Researcher: The target is a DUF2200 domain-containing protein. Where does the nanobody sit on it?

Target sequence: MNKATNHNERIRTMTFASVYPHYVAKIEKKGRTKAELHQVITWLTGYDEADILRHIRENSTFETFFAEATLNPNASLITGVICGYRVEEIEDPLTQQVRYLDKLVDELAKGRKMEKILRAS

Starting nanobody: QVQLVESGGGLVQAGGSLRLSCAASGFDVSERDMAWFRRAPGKEREFVAAISSFYGLLFYTDSVKGRFTISRDHAKNTVSLQMNSLRPEDTAVYYCATDDDDGDSLYWGQGTRVTVSA

Structure prediction before any mutation:
Amino acid sequence: MNKATNHNERIRTMTFASVYPHYVAKIEKKGRTKAELHQVITWLTGYDEADILRHIRENSTFETFFAEATLNPNASLITGVICGYRVEEIEDPLTQQVRYLDKLVDELAKGRKMEKILRAS
Amino acid sequence: QVQLVESGGGLVQAGGSLRLSCAASGFDVSERDMAWFRRAPGKEREFVAAISSFYGLLFYTDSVKGRFTISRDHAKNTVSLQMNSLRPEDTAVYYCATDDDDGDSLYWGQGTRVTVSA
């Protein structure tokens, strides 16, 4: 069985705007800030604040969101589990990119230090 | 400390239903991804279903879509797996799972046995 096949289909239909309020809610419940969330998004995608807001306003699919991004070259250092699967083992590139973002947001919510979240080589 | 205790397994005829429950302690089920895995005799554990902690999306392996439903009860701090239209190939030990505190690996319960007779 392909480990992420059913996740792939769901992720292709998702938009960044539909997920963004959930990211905010999760990290704010744990005392983190929207500014820290945007710092993580910026690190992963190269997007500044205006880019982030544009993708929300335009209701970009994750496919569009990541196609326009400049993915951080250290994204491949992101490891661990999200939704039952290891992020580093995901084969579908789009699914893996979305799970990279999910993983970084999860680490924010778990109180990990920003310098550990933003992987440095 | 994180603990997961599965219950609700048993013997059921093909076409029947069972509801599995996973009682969680040491964490809030709404704050972590929750999953069900199963291990059939002589096989490795396989993914069955998951519910995302972020946006509540439900994921299912193809063989159970339309028959199984994963859900959470925040008040009881439990995750359930409603299993309908059961088939003999669903016979397995079912495990509840969540990520550890660092998100590096999965914690597992001890499992609950489901046997589906022809």

Modeller: Across several helices and a neighbouring loop, where hydrophobic patches lie among lysines and arginines. All structures and binding outcomes here are predicted rather than measured. Each step starts from the best design so far, the reference.

Researcher: Binder Asp33 hydrogen-bonds to target Cys83, which Ala50 grazes. Phe54 rests against target Tyr23, Lys26 and Val105, and Gly103 makes backbone bonds to target Val81 and Lys103. Would Asp33→Trp/Ala50→Trp/Phe54→Ser/Gly103→Ile be a gain or a loss?

Modeller: A large predicted loss. No reliable pose emerges. The tryptophans may crowd the target loop, but no single substitution can be blamed.

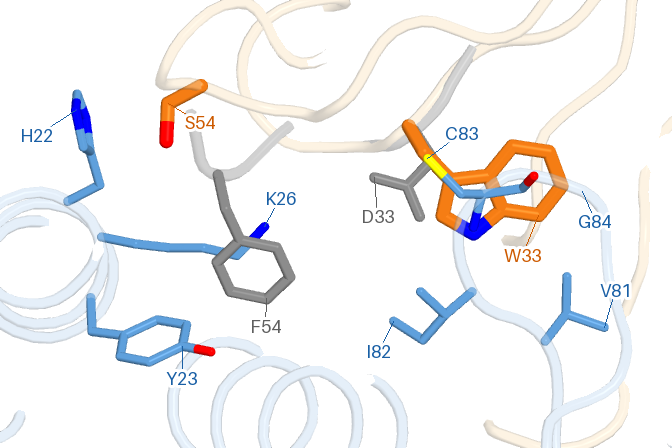
Phe54→Ser and Asp33→Trp are overlaid on the reference pose near target Tyr23 and Cys83, with old side chains gray, new ones orange and target residues blue. Only one of the repeated predictions is pictured each time, with dashes for its possible hydrogen bonds; the description keeps to bonds found in a majority of the models.

Researcher: Ser105 skims target Val81 and Arg86. Could Ser105→Asp boost affinity?

Modeller: No, predicted binding stays level. A salt bridge forms with target Arg86, perhaps offset by the loss of one between binder Lys65 and target Glu9.

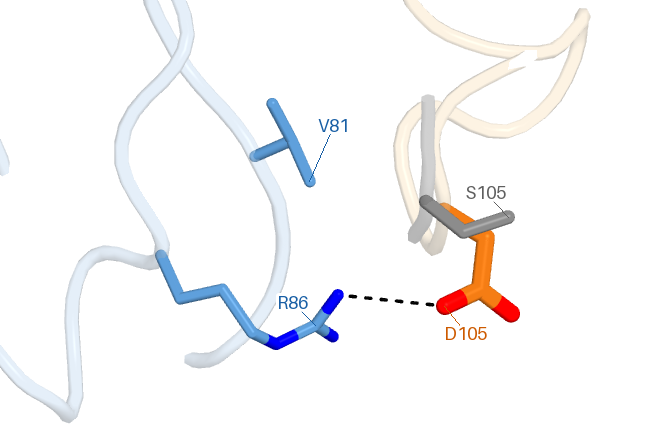
Ser105→Asp is shown beside target Val81 and Arg86.

Researcher: Asp33→Ser/Phe54→Pro alters the contacts with target Cys83 and the Tyr23 patch. The predicted consequence?

Modeller: Decline, and a steep one, without a dependable pose. Serine may fall short of the target backbone, or proline may distort the binder's CDR2 loop.

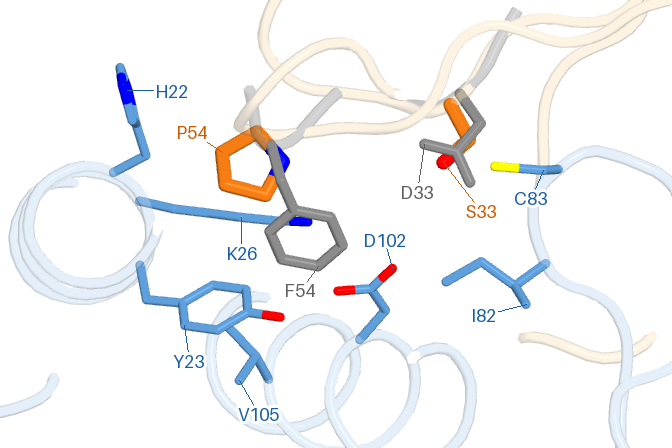
Phe54→Pro and Asp33→Ser appear with target Tyr23, Lys26 and Cys83.

Researcher: Leu57 lies against target Met14, and Ser105 near target Val81 and Arg86. Is Leu57→Trp/Ser105→Leu going to bind worse?

Modeller: No, about equally in the prediction. Tryptophan reaches target Arg10 as well as Met14, while leucine remains peripheral. Extra bulk here seems to buy little.

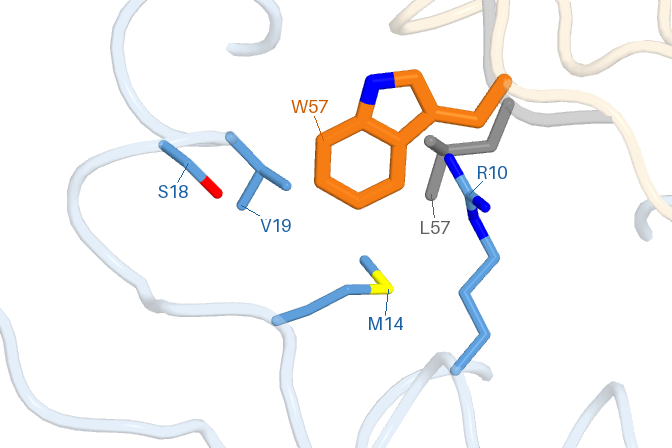
Leu57→Trp is shown with target Arg10 and Met14.

Researcher: Binder Asp99 pairs with target Lys110 but sits near the like-charged Asp106. Briefly, Asp99→His and binding?

Modeller: Impairs it, as modelled. Histidine contacts target Val81 and hydrogen-bonds to Lys110. Nearby CDR3 residues gain contacts, but binder Gly103 loses its bond to target Lys103. The salt bridge probably outweighs the repulsion.

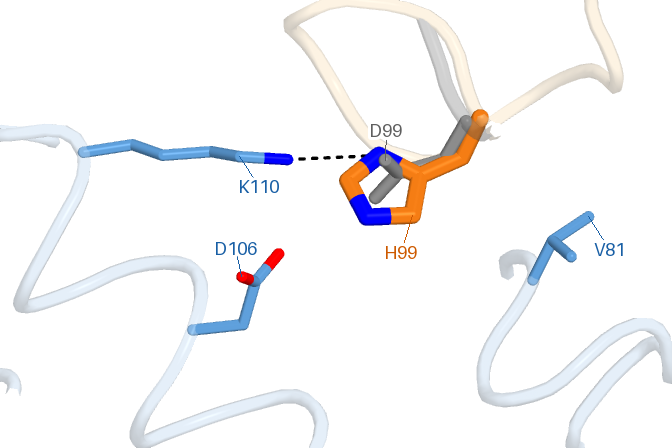
Asp99→His appears among target Val81, Asp106 and Lys110.

Researcher: Phe54 touches target Tyr23, Lys26, Asp102, Val105 and Asp106. Is Phe54→Ile a gain or a loss?

Modeller: A predicted gain, making this the reference. Isoleucine trades target Asp106 for His22 and keeps the rest. A compact, branched hydrophobe apparently fits these helices better than a flat ring.

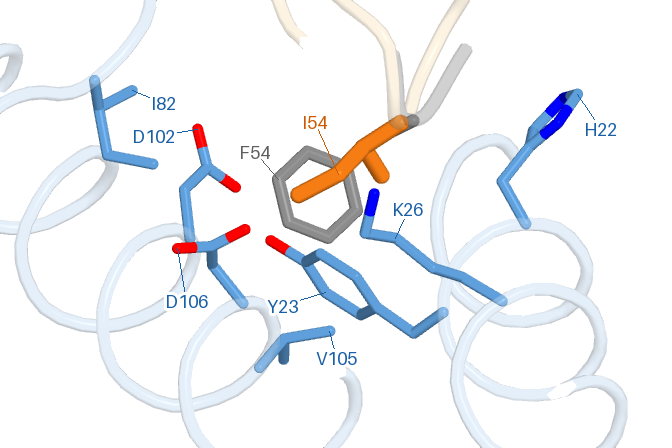
Phe54→Ile is shown with target His22, Tyr23, Lys26 and Val105.

Researcher: Glu31 has a backbone bond to target Lys26 and a salt bridge with Lys30. Could Glu31→Tyr strengthen binding?

Modeller: No, it is expected to weaken it. Tyrosine lies along target Lys29 and Lys30, hydrogen-bonding to the former, but these lysines probably prefer a negative partner. Binder Asp104 also loses a bridge to target Arg112.

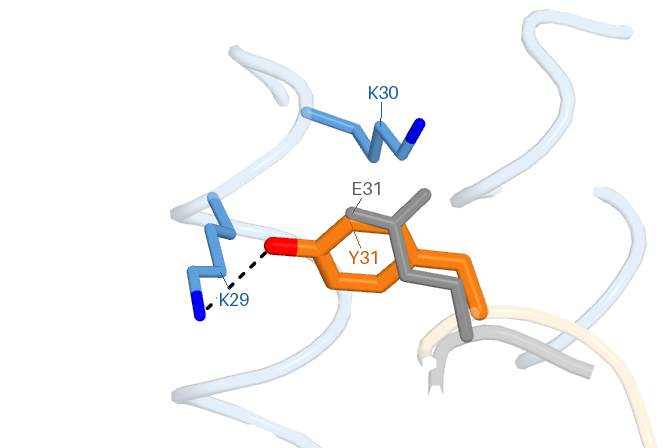
Glu31→Tyr appears beside target Lys29 and Lys30.

Researcher: Asp99→Glu lengthens the acid beside target Lys110 and Asp106. A verdict on the predicted effect?

Modeller: None. Both attraction and repulsion persist, suggesting that charge matters more than length.

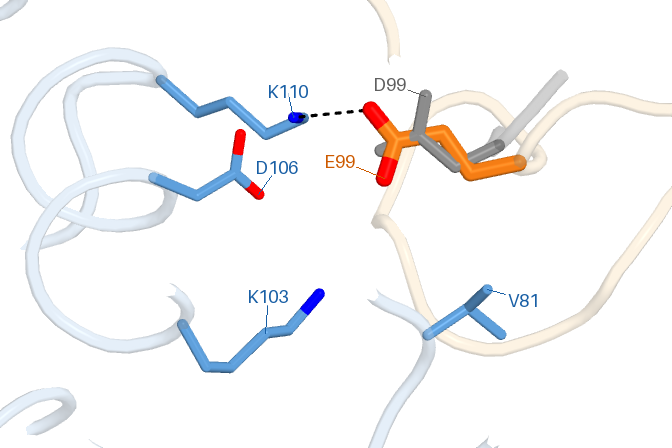
Asp99→Glu is shown with target Asp106 and Lys110.

Researcher: Ser52 only brushes target Cys83, while Leu57 leans on target Arg10 and Met14. Will Ser52→Asn/Leu57→Gly bind worse?

Modeller: No, better by prediction, and it becomes the reference. Asparagine settles against target Cys83. Glycine gives up leucine's packing, but binder Tyr55 gains contact with target His22 and a hydrogen bond to target Arg99. CDR2 may seat more snugly, though either substitution could be responsible.

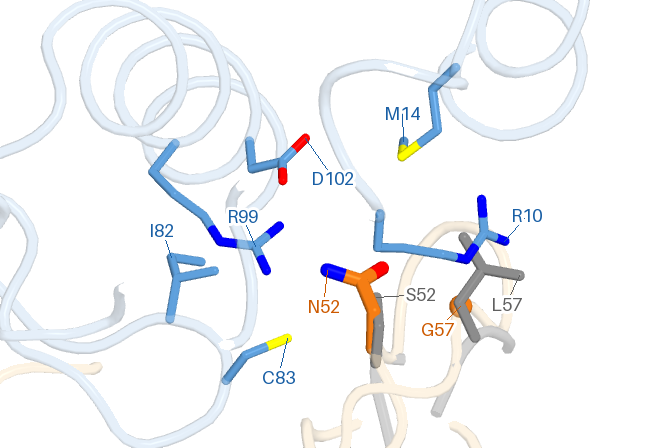
Ser52→Asn/Leu57→Gly appears with target Arg10, Met14, Cys83 and Arg99.

Researcher: Glu31 now bridges target Lys29 and Lys30, and Ser53 hydrogen-bonds to target Lys26. In brief, Glu31→Gln/Ser53→Asp and binding?

Modeller: Impairs it, the prediction says. Aspartate pairs with target Lys26, but glutamine hardly engages the lysines. Moving the charge apparently fails to replace what Glu31 provides.

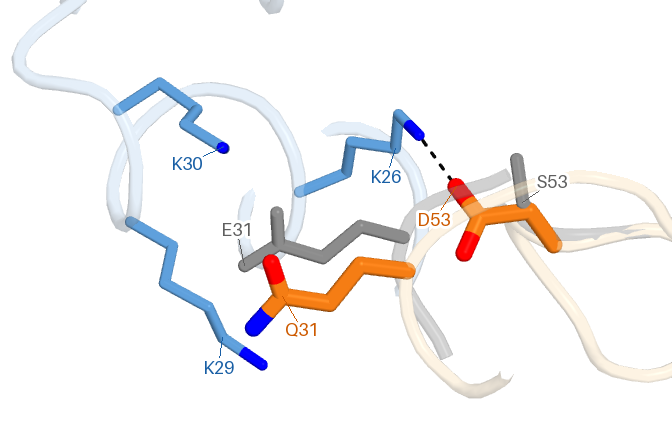
Glu31→Gln/Ser53→Asp is shown facing target Lys26, Lys29 and Lys30.

Researcher: Leu58 scarcely meets target Arg10. Would Leu58→Thr be a gain or a loss?

Modeller: Neither, as computed. Its backbone bonds to target Arg10, while binder Asp102 loses a backbone bond to target Arg112, possibly an even trade.

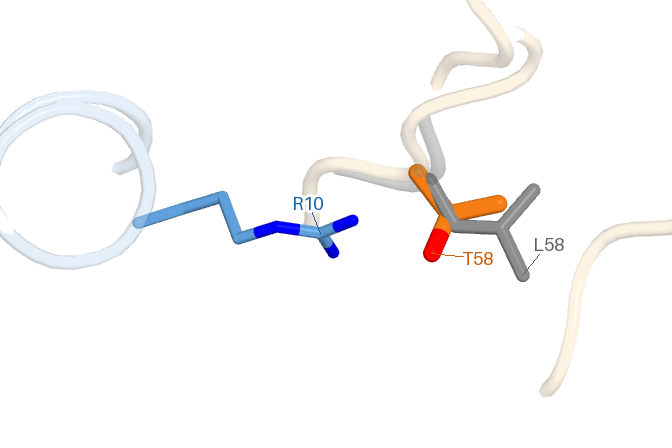
Leu58→Thr appears beside target Arg10.

Researcher: Phe59 nestles among target His7, Arg10, Ile11, Cys83 and Arg99. Could Phe59→Ser boost affinity?

Modeller: No, predicted affinity falls. Serine keeps only a glancing contact with target Arg99, probably leaving a gap where the ring spans helices and loop.

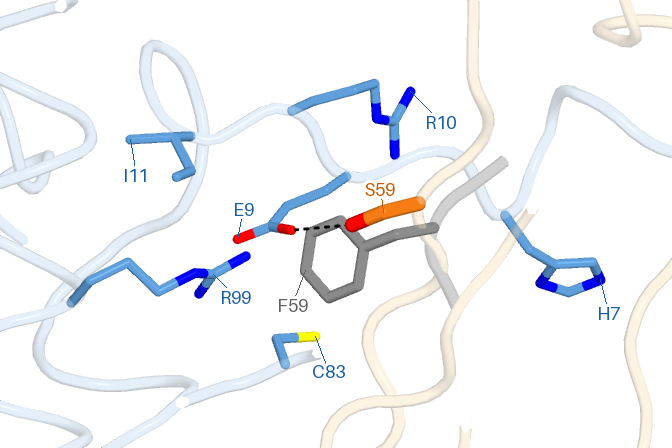
Phe59→Ser is shown among target His7, Arg10, Ile11 and Cys83.

Researcher: Glu31 pairs with target Lys29 and Lys30, and Asp99 with target Lys110. Leu58 and Ser105 graze target Arg10 and Arg86, respectively. What is predicted for Glu31→Asp/Leu58→Pro/Asp99→Glu/Ser105→Asp?

Modeller: Improvement, so this becomes the reference. Both exchanged acids keep their bridges, Asp105 adds one to target Arg86, and binder Gly57 gains a backbone bond to target Arg10. Proline may steady CDR2. The substitutions at 99 and 105 are each neutral in earlier backgrounds, so the gain may come from the others or from the combination.

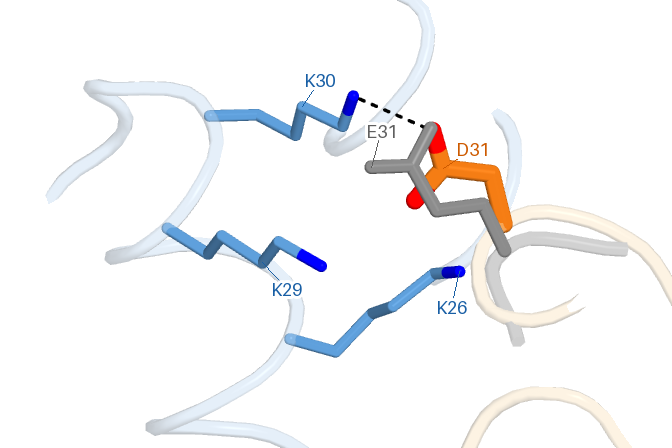
Glu31→Asp appears with target Lys26, Lys29 and Lys30.

Researcher: Ser30 and Asp31 engage those target lysines, and Gly57 bonds to target Arg10. Tyr55 covers target Met14 and Val19 while hydrogen-bonding to target Arg99 and Asp102. Will Ser30→Thr/Asp31→Leu/Tyr55→Lys/Gly57→Met bind worse?

Modeller: Yes, far worse in the prediction, with no trustworthy pose. Removing an acid and putting lysine on a hydrophobic patch are plausible causes, but cannot be separated.

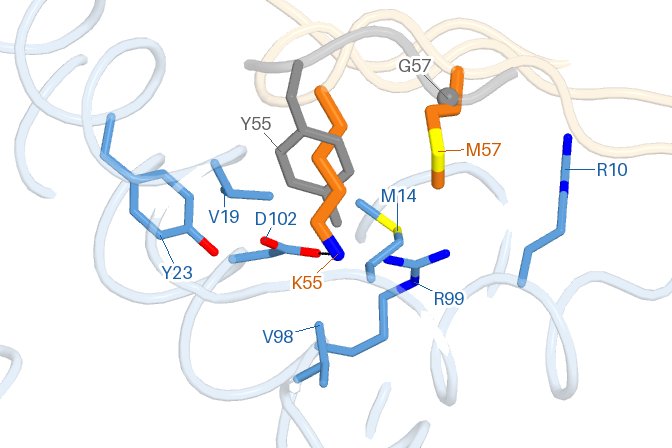
Tyr55→Lys and Gly57→Met are shown near target Arg10, Met14 and Val19.

Researcher: Ser53 bonds to target Lys26, Ile54 and Tyr55 share target His22 and Tyr23, and Asp105 pairs with target Arg86. Briefly, Ser53→Glu/Ile54→Ala/Tyr55→Phe/Asp105→Phe and binding?

Modeller: Impairs it severely, as modelled. Ala54 retains only target Tyr23. Phe55 still covers target Met14 and Val19 but lacks tyrosine's hydroxyl, while Glu53 and Phe105 make little contact. Lost packing and lost polar bonds probably compound each other.

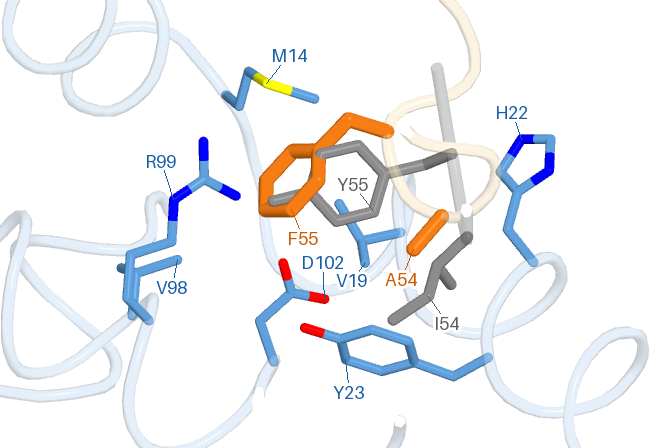
Tyr55→Phe and Ile54→Ala appear with target Met14, Tyr23, Arg99 and Asp102.

Researcher: Asp104 bonds through its backbone to target Arg86. Is Asp104→Glu a gain or a loss?

Modeller: Neither is predicted. That bond survives, and a new one to target Thr79 seems to add little.

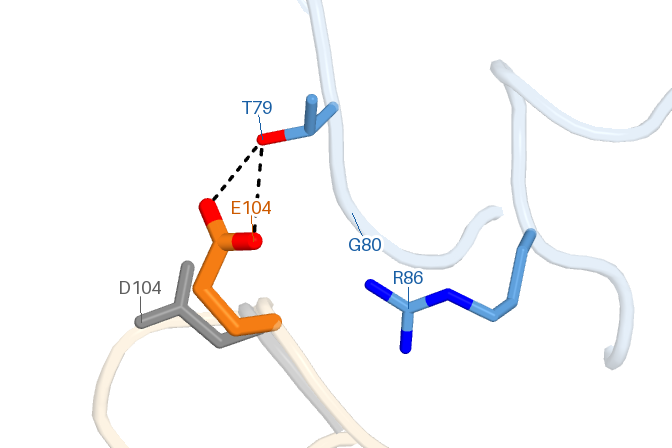
Asp104→Glu is shown beside target Thr79 and Arg86.

Researcher: Ile54 sits among target His22, Tyr23 and Val105, and Glu99 pairs with target Lys110. Could Ile54→Leu/Glu99→Arg boost binding?

Modeller: No, predicted binding drops sharply. Leucine merely brushes target Asp102, arginine finds no stable partner, and binder Asp105 loses its bridge to target Arg86. Repulsion from target Lys110 may displace the binder, though leucine's shape could also contribute.

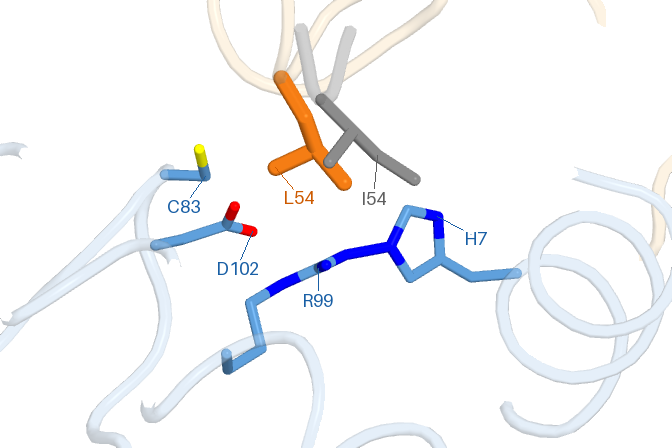
Ile54→Leu appears near target Cys83, Arg99 and Asp102, with the reference overlaid on the new pose.

Researcher: Which design comes out best?

Modeller: The one carrying Glu31→Asp/Ser52→Asn/Phe54→Ile/Leu57→Gly/Leu58→Pro/Asp99→Glu/Ser105→Asp. It is predicted to bind far better than the start, with a confidently modelled interface.

Its sequence: QVQLVESGGGLVQAGGSLRLSCAASGFDVSDRDMAWFRRAPGKEREFVAAINSIYGGPFYTDSVKGRFTISRDHAKNTVSLQMNSLRPEDTAVYYCATEDDDGDDLYWGQGTRVTVSA

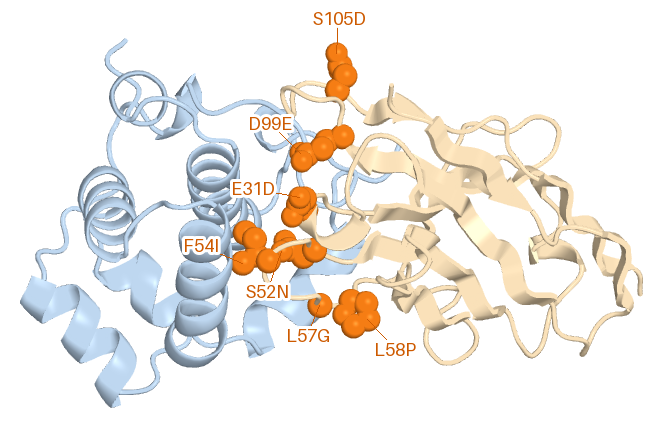
The final complex shows the target in pale blue, the binder in pale orange and the substituted side chains as orange spheres.

Researcher: What does this target want from a binder?

Modeller: The predictions favor a close-fitting hydrophobic CDR2 flanked by acids. On the binder, that means isoleucine at 54 and phenylalanine at 59, both supported by single substitutions. Tyr55 supplies packing and hydrogen bonds, and Asp33 and Gly103 hold the target loop, though evidence for these comes only from combined changes. The same caution applies to Asn52, Gly57 and Pro58.

They also favor an acid of either length at binder positions 31 and 99, facing the target's lysines. Avoid neutralizing or reversing those charges, or cutting the central hydrophobes down to small residues. Extra contacts at 57, 104 or 105 bring little predicted benefit by themselves.